# One replacement at a time: an antibody Fv against RNA polymerase subunit beta from *Rothia*

The target is DNA-directed RNA polymerase subunit beta from *Rothia*, possibly one domain of it. Every structure here, and every gain, loss or neutral effect, is a computational estimate, not a measurement. Residues are numbered sequentially along each chain.

Target sequence: MSERERAETAQTQPEQQTQPEAQNQPEVGSQPGGLTPVERRILEVERRRFKHQGSKEKAIIAAGFTPIAYYQRLNVMLDDERVRAAAPQIIDVLRARRDTD

Starting design, VH and VL: VH: EVQLVESGGGLVQPGGSLRLSCAASGFTIKNYFIHWVRQAPGKGLEWVASIYPKFGVIYYADSVKGRFTISADTSKNTAYLQMNSLRAEDTAVYYCARFDPFLNDGKFDSYWGQGTLVTVSS VL: DIQMTQSPSSLSASVGDRVTITCRASQSILNHLAWYQQKPGKAPKLLIYSASSLPSGVPSRFSGSRSGTDFTLTISSLQPEDFATYYCQQDLVLPLTFGQGTKVEIK

A model of the two together, with the target as the first chain:
Amino acid sequence: MSERERAETAQTQPEQQTQPEAQNQPEVGSQPGGLTPVERRILEVERRRFKHQGSKEKAIIAAGFTPIAYYQRLNVMLDDERVRAAAPQIIDVLRARRDTD
Amino acid sequence: EVQLVESGGGLVQPGGSLRLSCAASGFTIKNYFIHWVRQAPGKGLEWVASIYPKFGVIYYADSVKGRFTISADTSKNTAYLQMNSLRAEDTAVYYCARFDPFLNDGKFDSYWGQGTLVTVSS
Amino acid sequence: DIQMTQSPSSLSASVGDRVTITCRASQSILNHLAWYQQKPGKAPKLLIYSASSLPSGVPSRFSGSRSGTDFTLTISSLQPEDFATYYCQQDLVLPLTFGQGTKVEIK
């Protein structure tokens, strides 16, 4: 069985229709910093510089998300004061980018 | 209710240009991926382009890169597909669509417009 | 890019028949597979999401299953209103890709 097929088997259980379960933690029971494992992985991707959009997409998938689910989750996180309190520097930068629209 | 309405289709010569509009109501397009999907007469569905306006994320199918430009005007709640250097193989009904993310209350849905026909013919 | 290979391209069946349609992904897409039904002159309608989940309002005679990169849509007892073309679509990565479609005709 290839590694992909083992991961696919884990994904076929009737979990919610969101991205692969972020395995480690549901959002309940956050780390002491107020970030769930899912939220932390998303912000780790956002901290990186990417030369090309394709490179960011690969990182998003490697972190366990589809691009659609990733950006929808990030959108919710930008307006969550718990998340901002846990990671103010990156959230404030991302909010400023949103506000220049 | 969520609605998407395409417009701007028509007859155009090869090498010509056309701009399609996707007017949205019942939701704010800034917060969602908006997709263009086309269907040539008697053929299957082909994804063309996507935009997530809030984050400025844009994707194109290889068949249209460099010729088509997707954009959005969030003040008009409308997405656009600018099609340049049109070819006969671009002839299709063009749909815009919103596919809900998996985060939507455990209920997954998709919303499609009625489609607008683009015919590229000399 | 992930290619979706759908078979058969068309089939004819009688009311009451069990119909199966298959879709194979060129690489792993986990359960990120949707099925659409499209009737002539209409936009596609979501029939199955996440490989096997039914949206509200879709009749229980429709079901989806996955074995590795092989996906199956089953109609357990074909009805006259099931005359349509069916498409699979992967939604794991962009570019989004569709199978080429299966036209189901009622005898």

1. What happens in CDR-H3 when proline gives way to the smaller alanine, VH P101A? Result: the candidate is predicted to bind far better, and it becomes the working design. P101 packs against the target's Q72. A101 instead sits against target I68 and A69, while its backbone hydrogen-bonds to Q72. The pose shifts, adding contacts from VH V57 to target Q53 and from VL L94 to target P67. Alanine is smaller and constrains the backbone less than proline, which may let the loop settle closer.

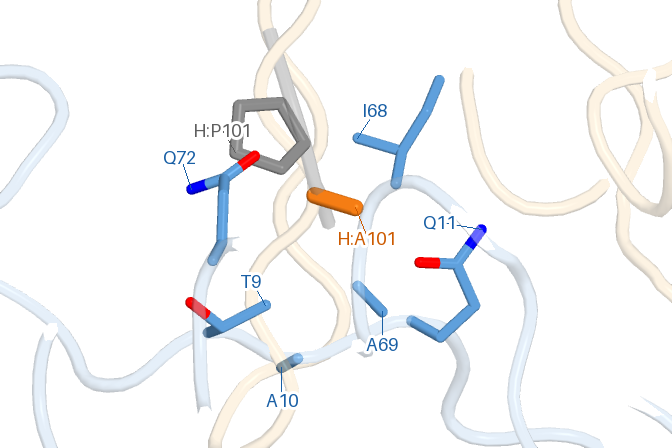
VH P101A near target residues I68, A69 and Q72, with the old side chain gray, the new one orange and the target's residues blue. These views use one predicted model apiece and draw its polar contacts as dashes; a bond that most other predictions lack is treated as absent in the text.

2. Can CDR-L3 take a larger, aromatic side chain at VL L94, in the replacement L94F? Result: by the model, this candidate is far less likely to bind, so L94 stays. In the working design, L94 packs against the target's P67 and its backbone hydrogen-bonds to target E57. With F94, the model settles on no pose it can trust. There are therefore no reliable new contacts to explain the loss.

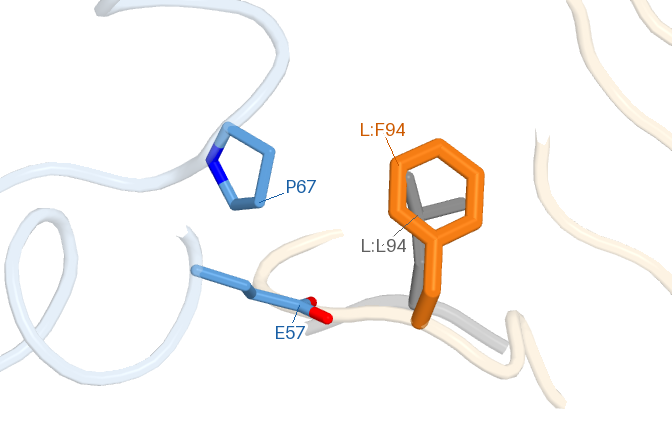
VL L94F beside target E57 and P67, with the variant laid onto the earlier design's pose.

3. How much does one carbon matter in CDR-H3, where VH L103V shortens a greasy side chain? Result: a large predicted loss, and the working design keeps L103. L103 packs against the target's R73, whereas V103 finds no lasting partner. In the shifted pose, VH Y52 and F102 both gain contact with target Q72. Against that, the backbone bonds from VH A101 to Q72 and from VL L94 to E57 disappear, as does the contact between VH V57 and Q53. The shorter side chain may simply reach too little of the target to hold the loop in place.

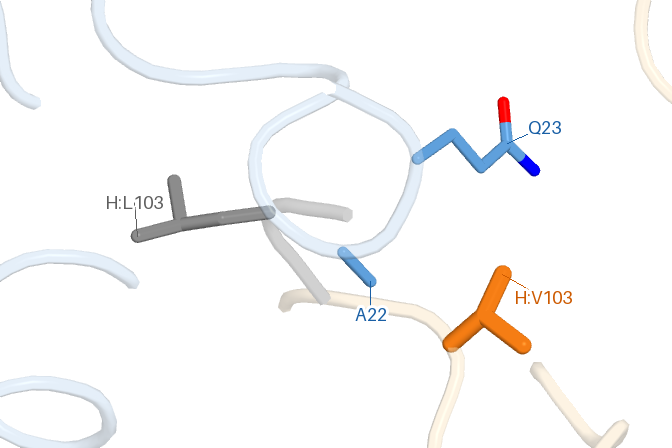
VH L103V with target A22 and Q23, the old binder laid onto the new pose.

4. What if a greasy residue in CDR-L3 becomes small and polar, as in VL V93S? Result: the modelled interface improves, and S93 is carried forward. V93 packs against the target's I61, while S93 makes only slight contact with E57, I61 and P67. The pose shifts and VH Y59 gains a hydrogen bond to target E57, though VH V57 loses Q53 and VL L94 loses its backbone bond to E57. The smaller side chain may allow this rearrangement, but the contacts alone, some won and some lost, don't fully account for the gain.

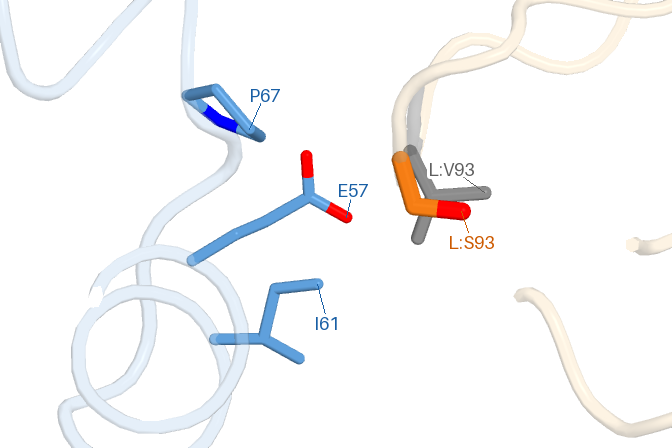
VL V93S with target E57, I61 and P67.

5. Does a hydroxyl group help at the tip of CDR-H3, in VH F102Y? Result: the model sees essentially no change, and F102 is kept. F102 has only a light contact with the target's Q72. Y102 packs against target R73, and its backbone, not its new hydroxyl, hydrogen-bonds to Q72. These look like useful additions, yet the pose shifts and no predicted benefit follows. The contacts don't say why.

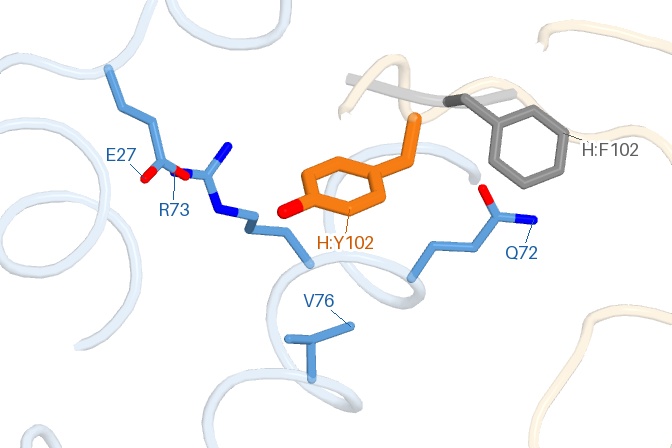
VH F102Y with target Q72, R73 and V76.

6. Does VH L103V behave differently now that VL carries S93? Result: the candidate is predicted to bind worse, though the loss is smaller than it was before S93, and L103 remains. Here L103 packs against the target's F65 and R73, while V103 lands on target R4. The shifted pose gains contacts from VH H35 to I68 and VH Y52 to Q72, plus a backbone bond from VL L94 to E57. It gives up the hydrogen bond between VH Y59 and E57 and the contact between VH D100 and Q72. As before, valine's shorter reach is a plausible cause.

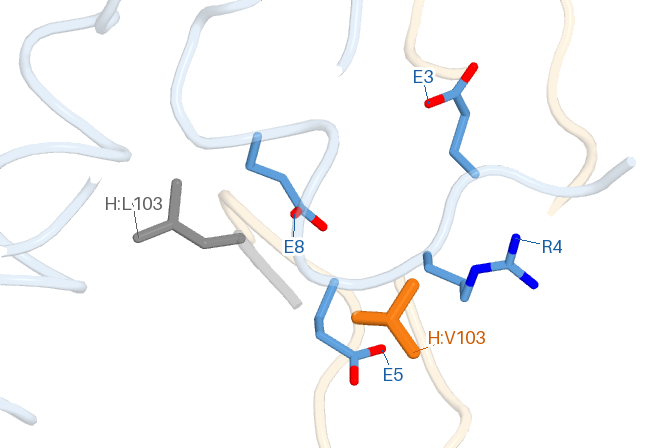
VH L103V with target E3, R4, E5 and E8, the old binder laid onto the new pose.

7. Would a bigger aromatic ring system suit CDR-H2, in VH F55W? Result: the replacement is predicted to destabilize the complex strongly, and F55 stays. F55 packs against the target's Y71, L74, N75 and L78. W55 keeps all of these except N75 and adds the target's own L94. Elsewhere, the VH K30 side chain hydrogen-bonds to the backbone of target R98, and the backbone of VL L94 bonds to E57. On contacts alone this looks respectable, so the list doesn't explain the loss; tryptophan's extra bulk may be costly here.

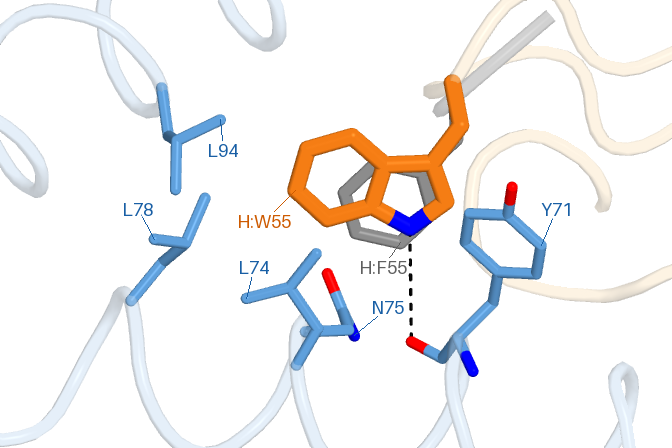
VH F55W with target Y71, L74, N75, L78 and L94.

8. What becomes of CDR-H2 when a large aromatic residue is swapped for a compact, rigid one, VH Y59P? Result: predicted binding is about level, and the working design keeps Y59. Y59 packs against the target's Q53 and hydrogen-bonds to E57, and P59 replaces neither contact. The pose shifts, however. The VH K30 side chain now bonds to the backbone of R98, VH H35 meets I68 and VL L30 meets E15, while VL L94 leaves P67. The new contacts may offset the lost ones.

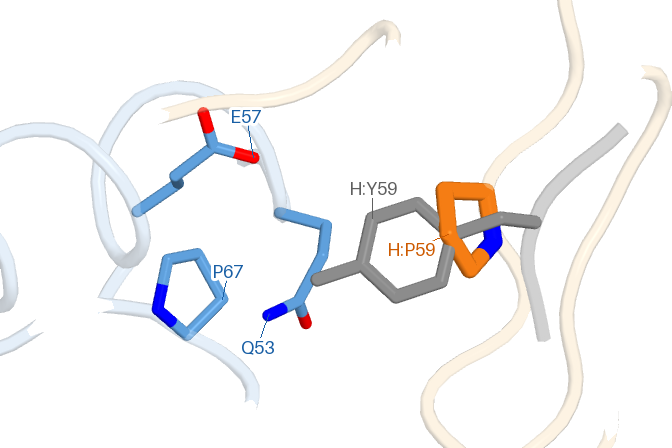
VH Y59P with target Q53, E57 and P67.

9. Can VH F55 carry a hydroxyl, in the replacement F55Y? Result: a large predicted loss, so phenylalanine remains. F55 sits among target Y71, L74, N75 and L78, mostly nonpolar or aromatic company. With Y55, the model gives no dependable pose, so new contacts can't be read. One possible reason is that the added polar group is poorly matched to such greasy surroundings.

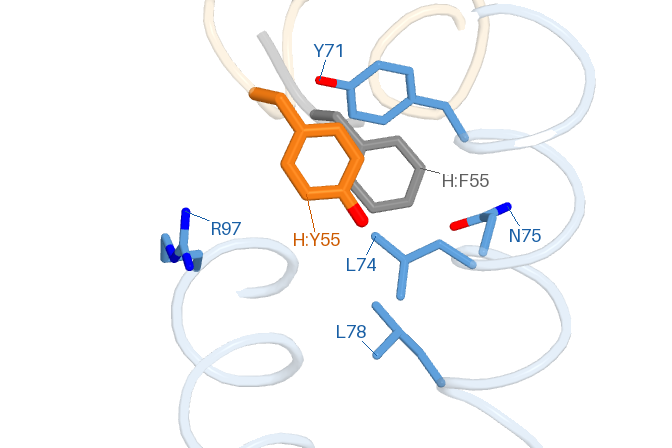
VH F55Y with target Y71, L74, N75, L78 and R97.

10. Is VL L94F a different proposition with S93 next door? Result: this time the candidate is more likely to bind, by the model, and F94 joins the working design. L94 packs against the target's P67. F94 keeps that contact, adds packing on E57, and forms a backbone hydrogen bond to E57. The pose shifts as well: VH H35 reaches I68, VH V57 reaches Q53, and the VH F99 backbone bonds to Q72, while VH D100 loses Q72 and VH L103 loses R73. The background differs from the earlier L94F candidate only by V93S, so the effect of F94 depends on its neighbor. Perhaps the smaller serine leaves room for the ring.

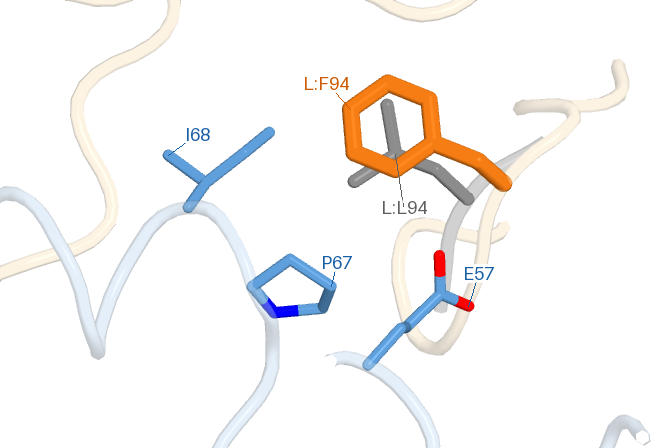
VL L94F with target E57, P67 and I68.

11. With F94 in place, does VH F102Y in CDR-H3 matter? Result: the prediction barely moves, and F102 stays. F102 now packs against the target's Q72 and V76, whereas Y102 turns to N24. One modest set of contacts replaces another, which is consistent with a neutral outcome.

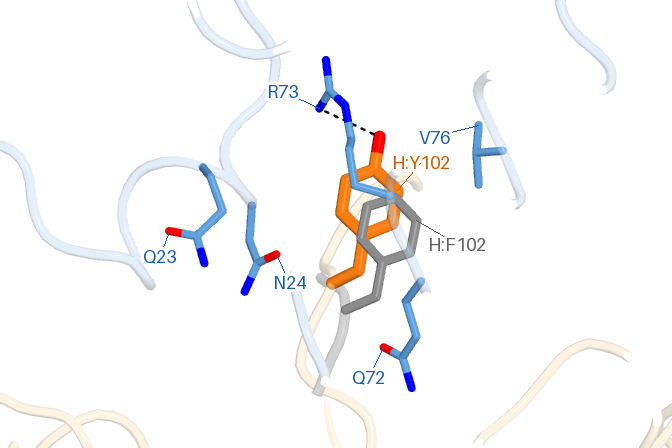
VH F102Y with target N24, Q72, R73 and V76.

12. Does CDR-L3 need a greasy side chain at VL L92, or will the smaller, more polar threonine of L92T do? Result: the two are predicted to be roughly equal, and L92 is retained. L92 packs against the target's I61. T92 only grazes I61, T66 and P67, in a slightly shifted pose. The packing given up on I61 seems to contribute little.

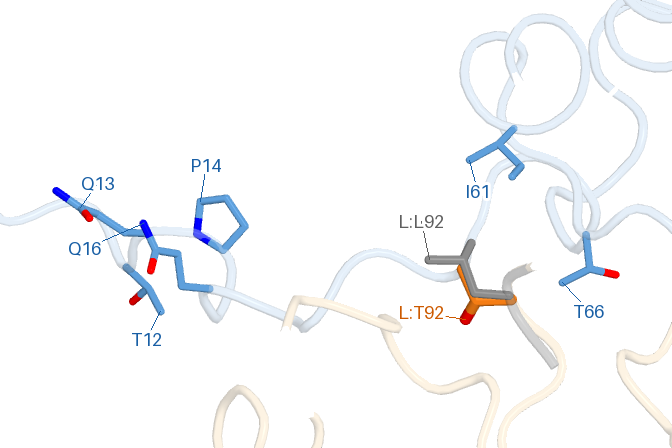
VL L92T with target Q16, I61 and T66.

13. What does a negative charge do at the CDR-H3 tip, in VH F102D? Result: no meaningful predicted change, and the working design stands. F102's packing on target Q72 and V76 vanishes, and D102 finds no lasting partner. As the pose shifts, VH L103 regains target R73 and VH H35 loses I68. Even a charged residue is tolerated, perhaps because this side chain does little for binding.

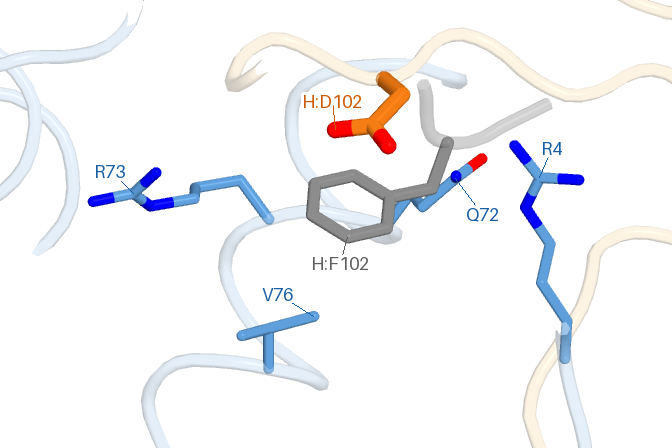
VH F102D with target R4, Q72, R73 and V76.

14. Can the small VL S93 be exchanged for a large aromatic residue, in S93Y? Result: the modelled interface deteriorates badly, and serine is kept. S93 touches the target's E57 and I61 only lightly. Y93 holds no steady contact at all, and the binder adopts a different pose. The likely problem is size: a bulky ring may not fit where serine does.

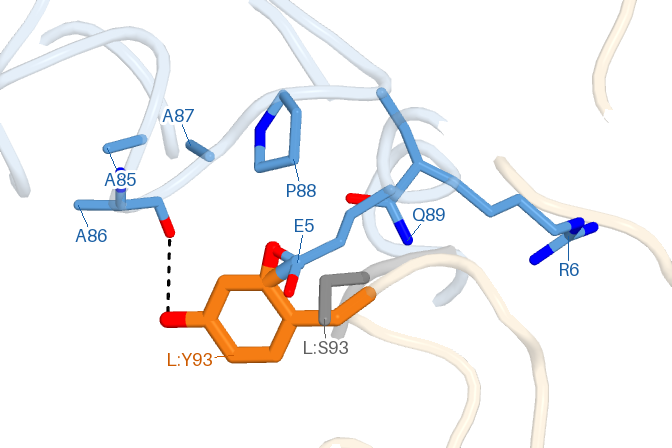
VL S93Y with target R6, A85, A86 and P88, the old binder laid onto the new pose.

15. Does the F94 background change the picture for VH F55Y in CDR-H2? Result: no, the candidate is still far less likely to bind, by the model, and F55 remains. This time there is a pose to read. F55's contacts with target Y71, L74, N75 and L78 all go, and Y55 packs against R97 instead. Neighboring VH K54 also loses both its hydrogen bond to N75 and its packing there. The polar hydroxyl may again be what disfavors the greasy site.

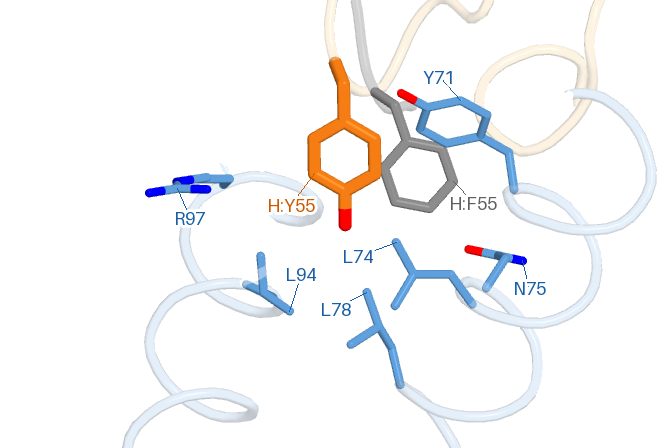
VH F55Y with target Y71, L74, N75, L78 and R97.

16. What if VH F102 loses its side chain altogether, in F102G? Result: predicted binding holds about steady, and F102 stays in the working design. The packing on target Q72 and V76 disappears, G102 makes no lasting contact, and the shifted pose also drops the VH F99 backbone bond to Q72. Why these losses cost so little isn't clear from the contacts.

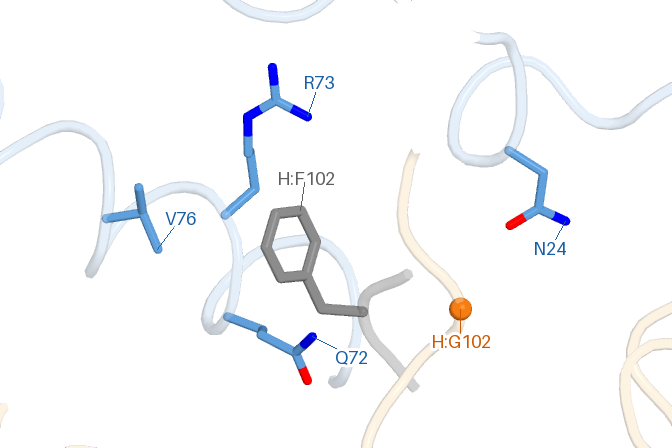
VH F102G with target N24, Q72, R73 and V76.

17. Does VL L92 tolerate the still smaller serine, in L92S? Result: the model finds little to choose between them, and L92 is kept. Its packing on the target's I61 fades to slight contact with I61, T66 and P67, much as with threonine. A greasy side chain here appears optional.

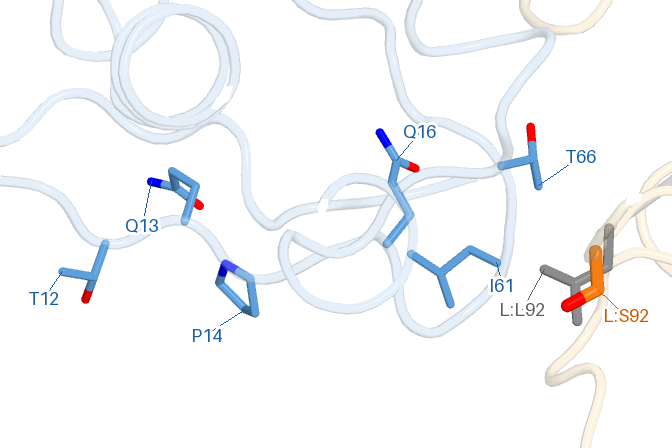
VL L92S with target Q16, I61 and T66.

The overall best is the candidate with VH P101A, VL V93S and VL L94F together, and it is predicted to bind far better than the starting design.

Final design, VH and VL: VH: EVQLVESGGGLVQPGGSLRLSCAASGFTIKNYFIHWVRQAPGKGLEWVASIYPKFGVIYYADSVKGRFTISADTSKNTAYLQMNSLRAEDTAVYYCARFDAFLNDGKFDSYWGQGTLVTVSS VL: DIQMTQSPSSLSASVGDRVTITCRASQSILNHLAWYQQKPGKAPKLLIYSASSLPSGVPSRFSGSRSGTDFTLTISSLQPEDFATYYCQQDLSFPLTFGQGTKVEIK

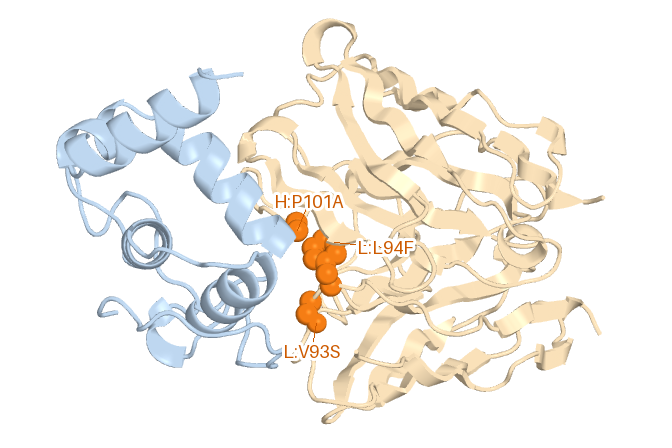
The whole final complex, with the target pale blue, the binder pale orange, and the side chains that differ from the start shown as orange spheres.

What does this target want from a binder? The predictions favor a phenylalanine at VH 55, packed among target Y71, L74, N75 and L78. Tryptophan and tyrosine both bring large predicted losses, so neither extra bulk nor an added hydroxyl is advisable. Beside it, VH K54 hydrogen-bonds to N75 but lies near the like-charged R98; no replacement tests that balance. VH F33 and Y52, which pack on Y71, are also untested.

In CDR-H3, alanine is favored over proline at VH 101, where it meets I68 and A69 and its backbone bonds to Q72. Leucine is favored over valine at VH 103 in both backgrounds tried, although neither includes F94. VH 102 is permissive: phenylalanine, tyrosine, aspartate and glycine come out about equal.

In CDR-L3, the predictions favor a small residue at VL 93, with serine ahead of valine and tyrosine far behind. Phenylalanine at VL 94 suits E57 and P67, but only alongside S93; beside V93 it is predicted to do harm. VL 92 accepts leucine, threonine or serine. VH 59 accepts proline as well as tyrosine, though that was tried only before F94 arrived.

The broad lesson is to fill the greasy patch around Y71, L74 and L78 with a phenylalanine, keep VL 93 small, and retest a replacement when its neighbor changes.